Engineer: This site mixes acidic and oily side chains along one helix, with loops beside it, so a binder has to cover the hydrophobic parts without stranding the charges. The target is a ribosomal protein/NADH dehydrogenase domain-containing protein from Glomeromycetes, or possibly one domain of it.

Target sequence: MSKNIVKKIPISNLSRKIIDLRTGLGAVKLKPVVKKISLVYSVKNDNAGARYFKKENLPRIIYNNPGLPIEVSVLKEKGVKPTLTIEFDNSKDEIIDLTKKMSEDICIEFIQITDAKPAILI

Starting nanobody: EVQLAESGGGLVEPGGSLRLSCAASGRISRILSMGWGRQAPGKQRELVATISSNGRTRYVDSVKGRFTISRDNAKNTVYLQMNSLKPEDTAVYYCNALYYDSNGGFDSSWGQGTQVTVSS

Computed backbone of the complex, before any changes:
């Protein structure tokens, strides 16, 4: 029998990915008044902070807030201001200007503006 | 476990000043942000001032120009200099920290609070 029939994803790698989603920066529960999140940036600008926020922090937000509408628009034009918009049920939208912010600072500001709490890990 | 030790609250006349301090200790690998929230009786807690690990500060409009947040990175300590105090600043002030713990997990902690009373 061929030795290449069985390939398995190591259990430790899958467990590590789940732990990261539950415990890393962005692993938060949002209050019900938060109705939608929208991220906009362009690949033609130096938007490393916005790009790393999408790659590293946003997956944790998604994982811990199932059903929350999250839209990402990655554009190709120069001069696009990178923004993170938070829509609230009964109040004014909040818009975070991401210009020259690192992904960590973006996520910290998001947590502060939404008054989000760390996800409980049991 | 992370502990936040607050001090500096008290009774002060309108126009006076107070300086709050808060030291974070415990199983912390890295502080991401420290700050202060406040809660007056019958009101929701509001974030007042924050400072991130890179020195970026944020204030609510009601305290801009009167309050100054600063931090001693070597001591994991944050300070809030409160000048030109008004009766509407009366509240319990809570220290806040966002951090990675020693296991690399993200968490946040709030202190027990310190009373600030601005009254004649």
């Amino acid at each position: 029998m061929s030795k290449n029939i069985v390939k398995k994803i190591p259990i430790s790698n899958l467990s590590r990915k789940i732990i990261d989603l539950r415990t890393g920066l962005g692993a938060v529960k949002l209050k019900p008044v938060v109705k939608k999140i929208s991220l906009v940036y362009s690949v033609k600008n130096d938007n490393a902070g916005a790009r790393y926020f999408k790659k590293e922090n946003l997956p944790r937000i998604i994982y811990n807030n199932p059903g929350l509408p999250i839209e990402v628009s990655v554009l190709k034009e120069k001069g696009v201001k990178p923004t993170l918009t938070i829509e609230f049920d009964n109040s004014k939208d909040e818009i975070i200007d991401l210009t020259k912010k690192m992904s960590e600072d973006i996520c910290i500001e998001f947590i502060q503006i939404t008054d989000a709490k760390p996800a409980i890990l049991i | 476990e992370v502990q936040l030790a607050e001090s500096g609250g008290g009774l002060v006349e309108p126009g006076g000043s107070l300086r709050l301090s808060c030291a974070a200790s415990g199983r912390i690998s890295r502080i991401l942000s420290m700050g202060w929230g406040r809660q007056a009786p019958g009101k929701q807690r509001e974030l007042v001032a924050t400072i991130s690990s890179n020195g970026r500060t944020r204030y609510v409009d009601s305290v801009k120009g009167r309050f100054t947040i600063s931090r001693d990175n070597a001591k994991n300590t944050v300070y809030l200099q409160m000048n030109s105090l008004k009766p509407e600043d009366t509240a319990v002030y809570y220290c806040n920290a966002l951090y990675y713990d020693s296991n690399g997990g993200f968490d946040s902690s709030w202190g027990q609070g310190t009373q600030v009373t601005v009254s004649s």

Numbering is sequential along each chain, with no antibody scheme. How does the nanobody sit?

Analyst: All structures and outcomes here are computed predictions, and none is measured. In CDR1, the binder's Arg30 forms a salt bridge with the target's Glu104, and Leu32 rests against Glu104 and Ile108. From CDR2, Asn54 hydrogen-bonds to the target's Asp105. Phe106 in CDR3 lies among the target's Gly24, Leu25, Val28, Ile111 and Pro118.

Engineer: What does S33A/N103D do?

Analyst: Predicted affinity increases, and this mutant becomes the working design. The binder's Ser33 gives up a hydrogen bond to the target's Gln112, and alanine only grazes Ile108 and Gln112. Position 103, in CDR3, has no lasting contact before or after. The contacts don't explain the gain, and neither edit can be credited alone.

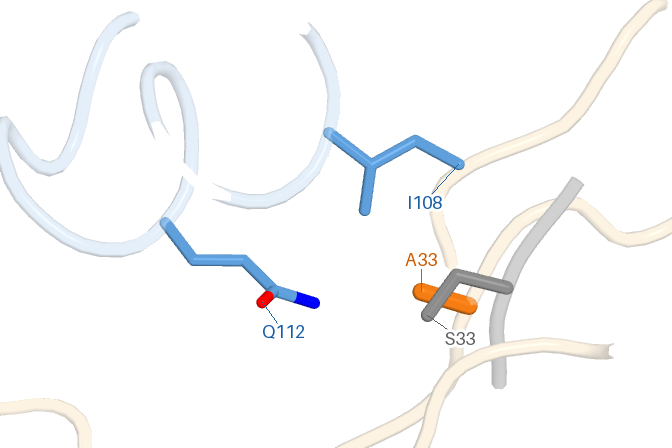
S33A beside the target's Ile108 and Gln112, with the old side chain gray, the new one orange and target residues blue. Throughout, dashed lines are the polar contacts of just the one model drawn; the text goes by what most predictions agree on, which may be fewer bonds.

Engineer: And F106W?

Analyst: Predicted affinity is essentially unchanged, so Phe106 stays. Tryptophan covers much the same hydrophobic patch and hydrogen-bonds to the backbone of the target's Thr23 and Gly24, where phenylalanine bonds only to Thr23. Other packing contacts come and go. The patch seems to accept either ring.

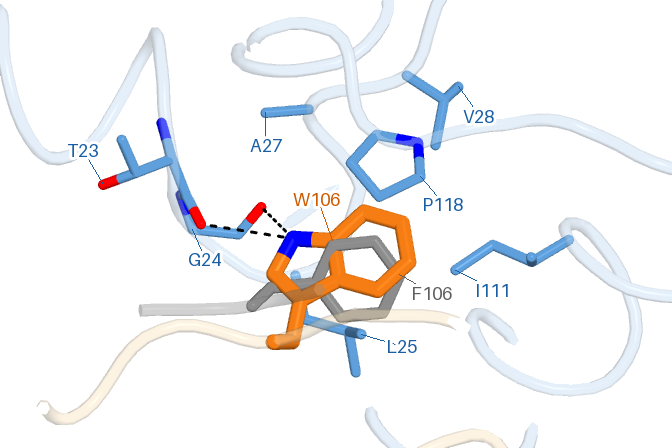
F106W among the target's Thr23, Gly24, Leu25, Val28, Ile111 and Pro118.

Engineer: What about L32R, in CDR1?

Analyst: That brings a large predicted loss. Arginine still touches the target's Ile108 and forms a salt bridge with Glu104, but the binder's Arg30 loses its own bridge to that glutamate, and Phe106 slips off the target's Val28 and Pro118. The edit apparently trades one ion pair for another while disturbing hydrophobic packing.

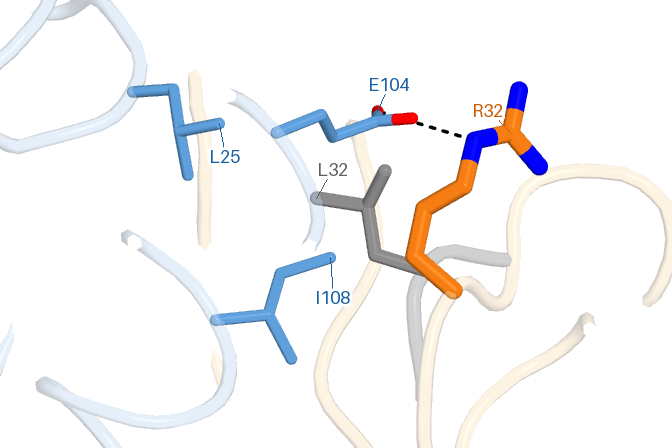
L32R near the target's Leu25, Glu104 and Ile108.

Engineer: How does L98I/G105D fare in CDR3?

Analyst: Predicted affinity decreases sharply. Ile98 keeps leucine's contact with the target's Ile111 and adds Gln112. The binder's Asp105 finds no steady partner, where glycine brushed the target's Thr23, and neighbouring Phe106 loses its backbone hydrogen bond to Thr23. Replacing a flexible glycine may reshape the loop, though either edit could be responsible.

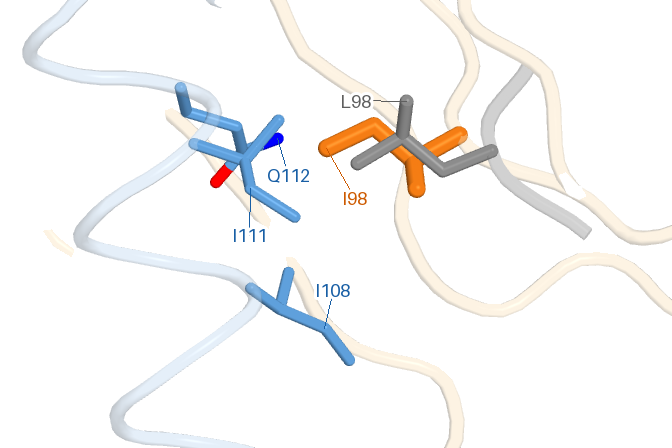
L98I beside the target's Ile108, Ile111 and Gln112.

Engineer: What comes of S52L, in CDR2?

Analyst: It gives a predicted loss. Serine has no steady contact, whereas leucine reaches the target's Asp105 and Ile108. Leucine may crowd the aspartate without covering enough hydrophobic surface to compensate, but the contacts alone don't explain the result.

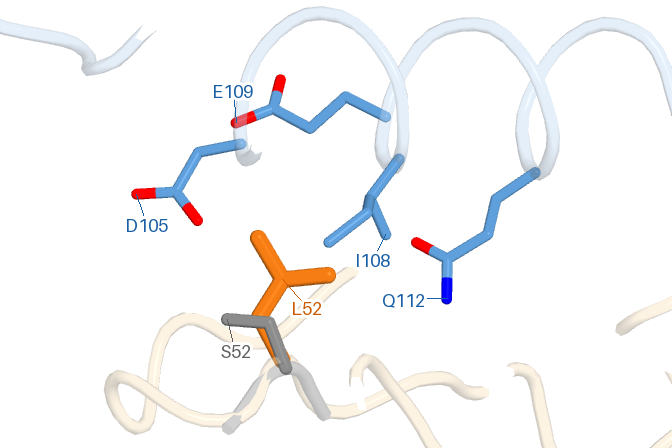
S52L facing the target's Asp105, Ile108, Glu109 and Gln112.

Engineer: Take R30S/L32V/R58K/Y100K next.

Analyst: The predicted loss is large, and the mutant has no reliable placement on the target. In the working design, Arg30 and Arg58 form salt bridges with the target's Glu104 and Glu109, Leu32 leans on Glu104 and Ile108, and Tyr100 makes only glancing contact. Serine cannot replace an ion pair, and lysine offers fewer hydrogen bonds than arginine, but the cause cannot be narrowed to one edit.

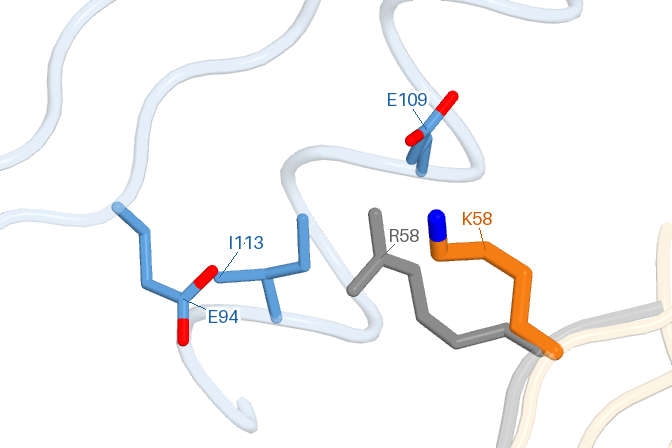
R58K laid onto the earlier design's pose, near the target's Glu94, Glu109 and Ile113.

Engineer: And R30K/A33K/R56W/R58S?

Analyst: Predicted affinity decreases steeply, again with no trustworthy pose. R56W removes a positive charge close to the target's Lys101, which might help. However, serine at 58 cannot form the salt bridge with the target's Glu109, and A33K puts a long, charged chain where alanine sits near Ile108. Either may contribute.

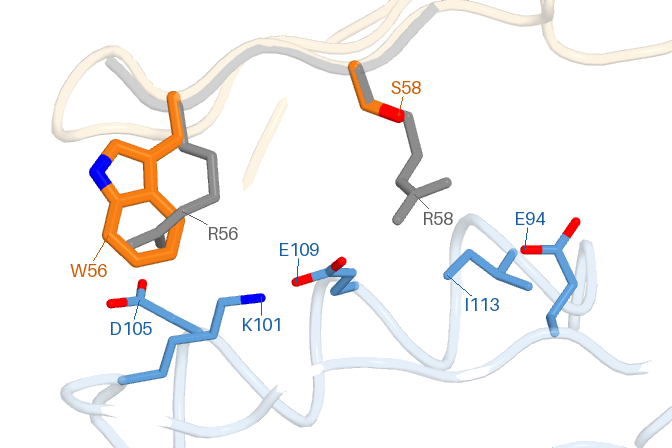
R56W and R58S laid onto the earlier design's pose, with the target's Glu94, Lys101, Asp105, Glu109 and Ile113.

Engineer: What happens with S52F/G105L/F106W/S108L?

Analyst: There is a predicted gain, and all four edits enter the working design. Phe52 spreads across the target's Asp105, Ile108 and Glu109, which serine did not reliably touch. The binder's Leu105 settles against Thr23, Trp106 bonds to the backbone of Thr23 and Gly24, and Leu108 meets Ile111 and Gln112 in place of serine's contact with Pro118. The pose shifts, letting the binder's Asn96 hydrogen-bond to Gln112 and moving Arg56 clear of the target's Lys101. Broader hydrophobic coverage plausibly helps, although F106W alone was neutral and the others are not separated.

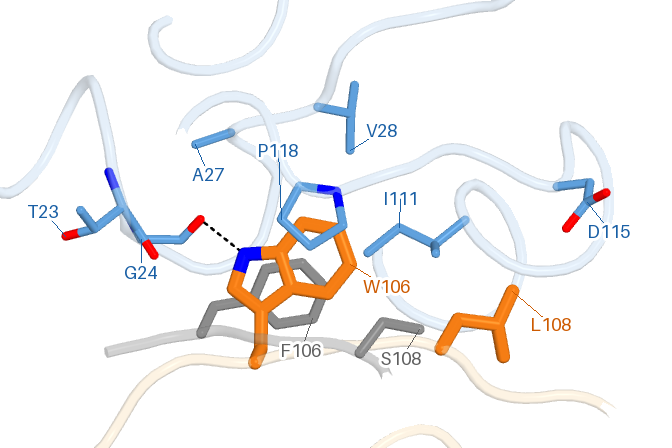
F106W and S108L with the target's Thr23, Gly24, Val28, Ile111, Asp115 and Pro118.

Engineer: How about T50D/R58G, both in CDR2?

Analyst: A large predicted loss follows, with no dependable pose. In the working design, Thr50 hydrogen-bonds to the target's Gln112 and Arg58 pairs with Glu109. Together the edits remove a positive charge and add a negative one opposite an acidic helix, which is probably unfavorable.

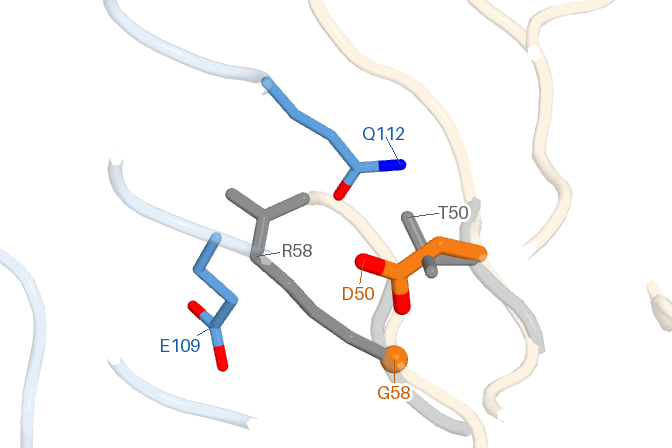
T50D and R58G laid onto the earlier design's pose, near the target's Glu109 and Gln112.

Engineer: What does L98V do?

Analyst: Predicted affinity increases, and Val98 is carried forward. Leucine touches the target's Ile108 and Ile111, while the shorter valine touches only Ile108. The binder's Leu108 gains contact with the target's Asp115, and Trp106 loses its hydrogen bond to Thr23. A smaller side chain may let the neighbouring CDR3 residues settle more comfortably.

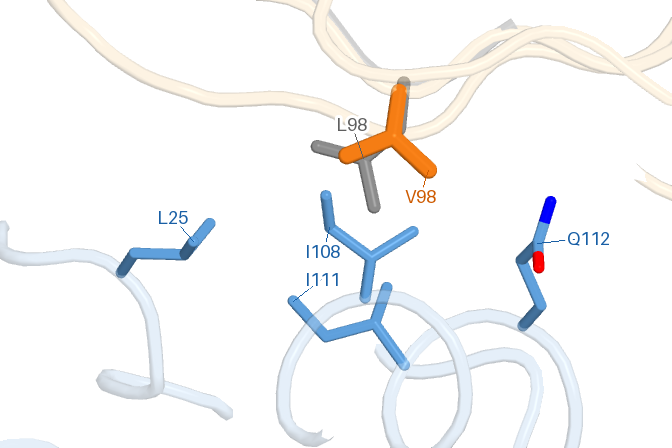
L98V beside the target's Leu25, Ile108, Ile111 and Gln112.

Engineer: And T50Q/R58Q/N96D/D107Y?

Analyst: Predicted affinity decreases greatly, and no convincing pose emerges. The edits replace Thr50 and Asn96, both hydrogen-bonded to the target's Gln112, along with Arg58, paired with Glu109, and Asp107, which lies against Pro118. Disturbing so much of the polar network could account for it, without singling out one position.

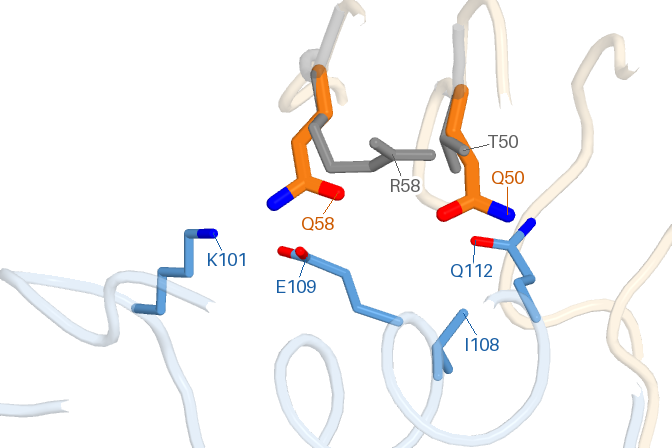
R58Q and T50Q laid onto the earlier design's pose, with the target's Lys101, Ile108, Glu109 and Gln112.

Engineer: What of R30I/L32D/F52L/V98I?

Analyst: This is a heavy predicted loss, with the binder's placement left uncertain. Isoleucine at 30 cannot pair with the target's Glu104, and the other three edits all alter residues that cover Ile108. L32D looks especially awkward, putting a carboxylate by the target's Leu25 and Ile108 and near Glu104, though that is an inference.

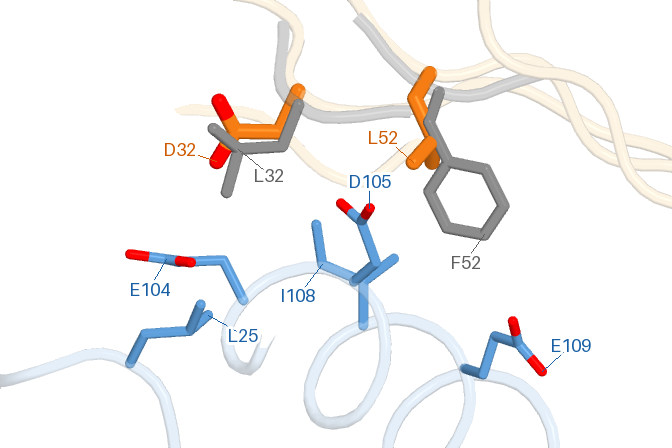
F52L and L32D with the target's Leu25, Glu104, Asp105, Ile108 and Glu109.

Engineer: Suppose four positions return to their starting residues, with F52S/V98L/W106F/L108S?

Analyst: Predicted affinity decreases markedly. Ser52 barely reaches the target's Asp105, leaving Ile108 and Glu109. Leu98 touches Ile111 instead of Ile108, Phe106 lacks the hydrogen bond to Gly24, and Ser108 lets go of Ile111 and Asp115. The binder's Asn96 also loses its bond to Gln112. These four positions evidently matter as a group, and keeping Leu105 does not make up for them.

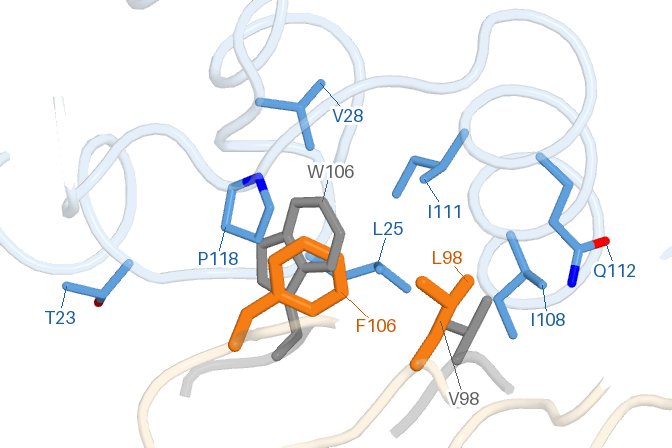
W106F and V98L with the target's Thr23, Leu25, Val28, Ile108, Ile111, Gln112 and Pro118.

Engineer: What about L108F?

Analyst: Predicted affinity holds about level, so the binder keeps Leu108. Phenylalanine retains the contacts with the target's Ile111 and Asp115, and adds Gln112 and a backbone hydrogen bond to Lys117, while Trp106 loses touch with that lysine. There seems to be room for a ring, but no net reward.

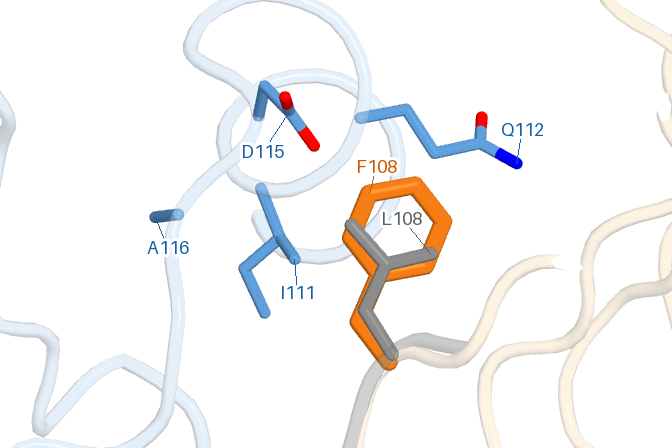
L108F beside the target's Ile111, Gln112, Asp115 and Ala116.

Engineer: And F52L/R56S/S102A/L108N?

Analyst: There is no clear predicted gain or loss, and the working design stands. Leu52 touches only the target's Asp105, Ser56 gives up arginine's salt bridge with that aspartate, and position 102 stays out of contact. The binder's Thr50 and Asn96 lose their hydrogen bonds to Gln112. Meanwhile Asn108 still touches Ile111 and bonds to the target's Ala116 backbone and to Lys117, and Trp106 regains its bond to Thr23. The new hydrogen bonds may offset the losses.

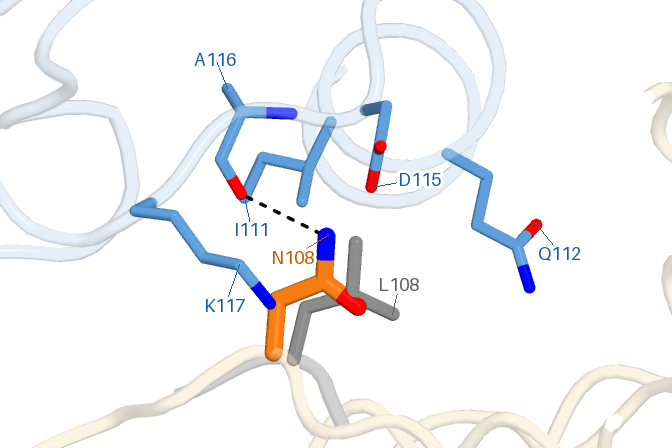
L108N among the target's Ile111, Gln112, Asp115, Ala116 and Lys117.

Engineer: What does L32I do?

Analyst: Predicted affinity stays about the same, and Leu32 remains. Isoleucine covers the target's Leu25 and Ile108 just as leucine does. The binder's Arg30 loses its salt bridge with Glu104 at no evident cost, suggesting that this pair is dispensable here.

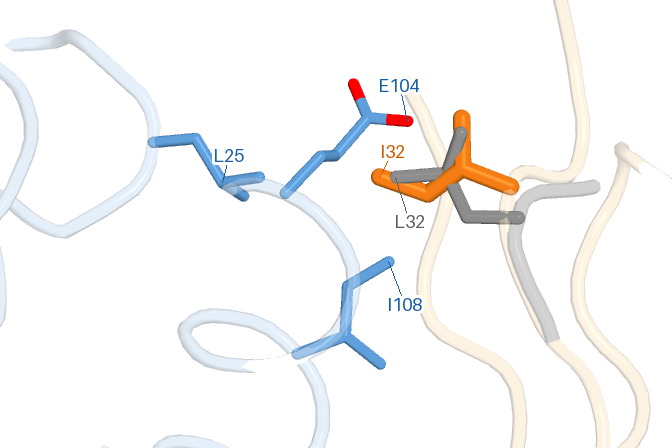
L32I near the target's Leu25, Glu104 and Ile108.

Engineer: Which design comes out best overall?

Analyst: The one carrying S33A/S52F/L98V/N103D/G105L/F106W/S108L. It shows a large predicted gain over the start, and its interface is modelled with confidence.

Final sequence: EVQLAESGGGLVEPGGSLRLSCAASGRISRILAMGWGRQAPGKQRELVATIFSNGRTRYVDSVKGRFTISRDNAKNTVYLQMNSLKPEDTAVYYCNAVYYDSDGLWDLSWGQGTQVTVSS

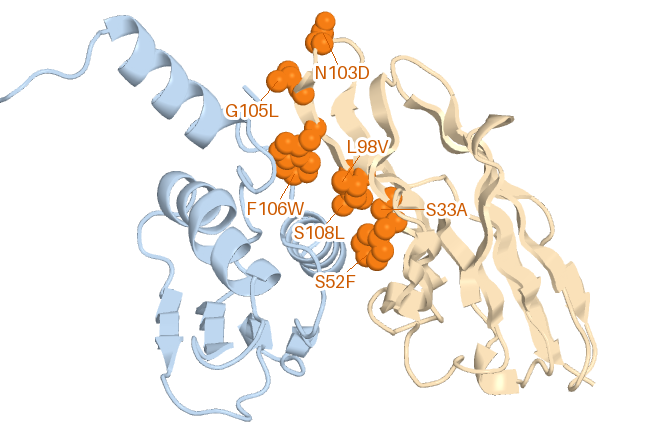
The whole final complex, with the target pale blue, the binder pale orange and side chains that differ from the start as orange spheres.

Engineer: So what does this target want from a binder?

Analyst: The predictions favor fitted hydrophobic cover with polar partners around it. The target's Ile108 is covered by the binder's Leu32, Ala33, Phe52 and Val98. Position 32 takes leucine or isoleucine, and valine does better than leucine at 98. The patch formed by the target's Leu25, Val28, Ile111 and Pro118 suits an aromatic residue at binder position 106. Binder position 108 accepts leucine or phenylalanine against Ile111, or asparagine in one combination.

For polar contacts, the predictions favor keeping Arg58 opposite the target's Glu109, since every mutant that changes it has a large predicted loss, though always alongside other edits. Thr50 and Asn96 supply hydrogen bonds to Gln112, but these, like the salt bridges from Arg30 and Arg56, can be lost without a clear penalty in some settings. The predictions argue against arginine at 32, leucine as a lone edit at 52 and, less certainly, new acidic residues facing the helix.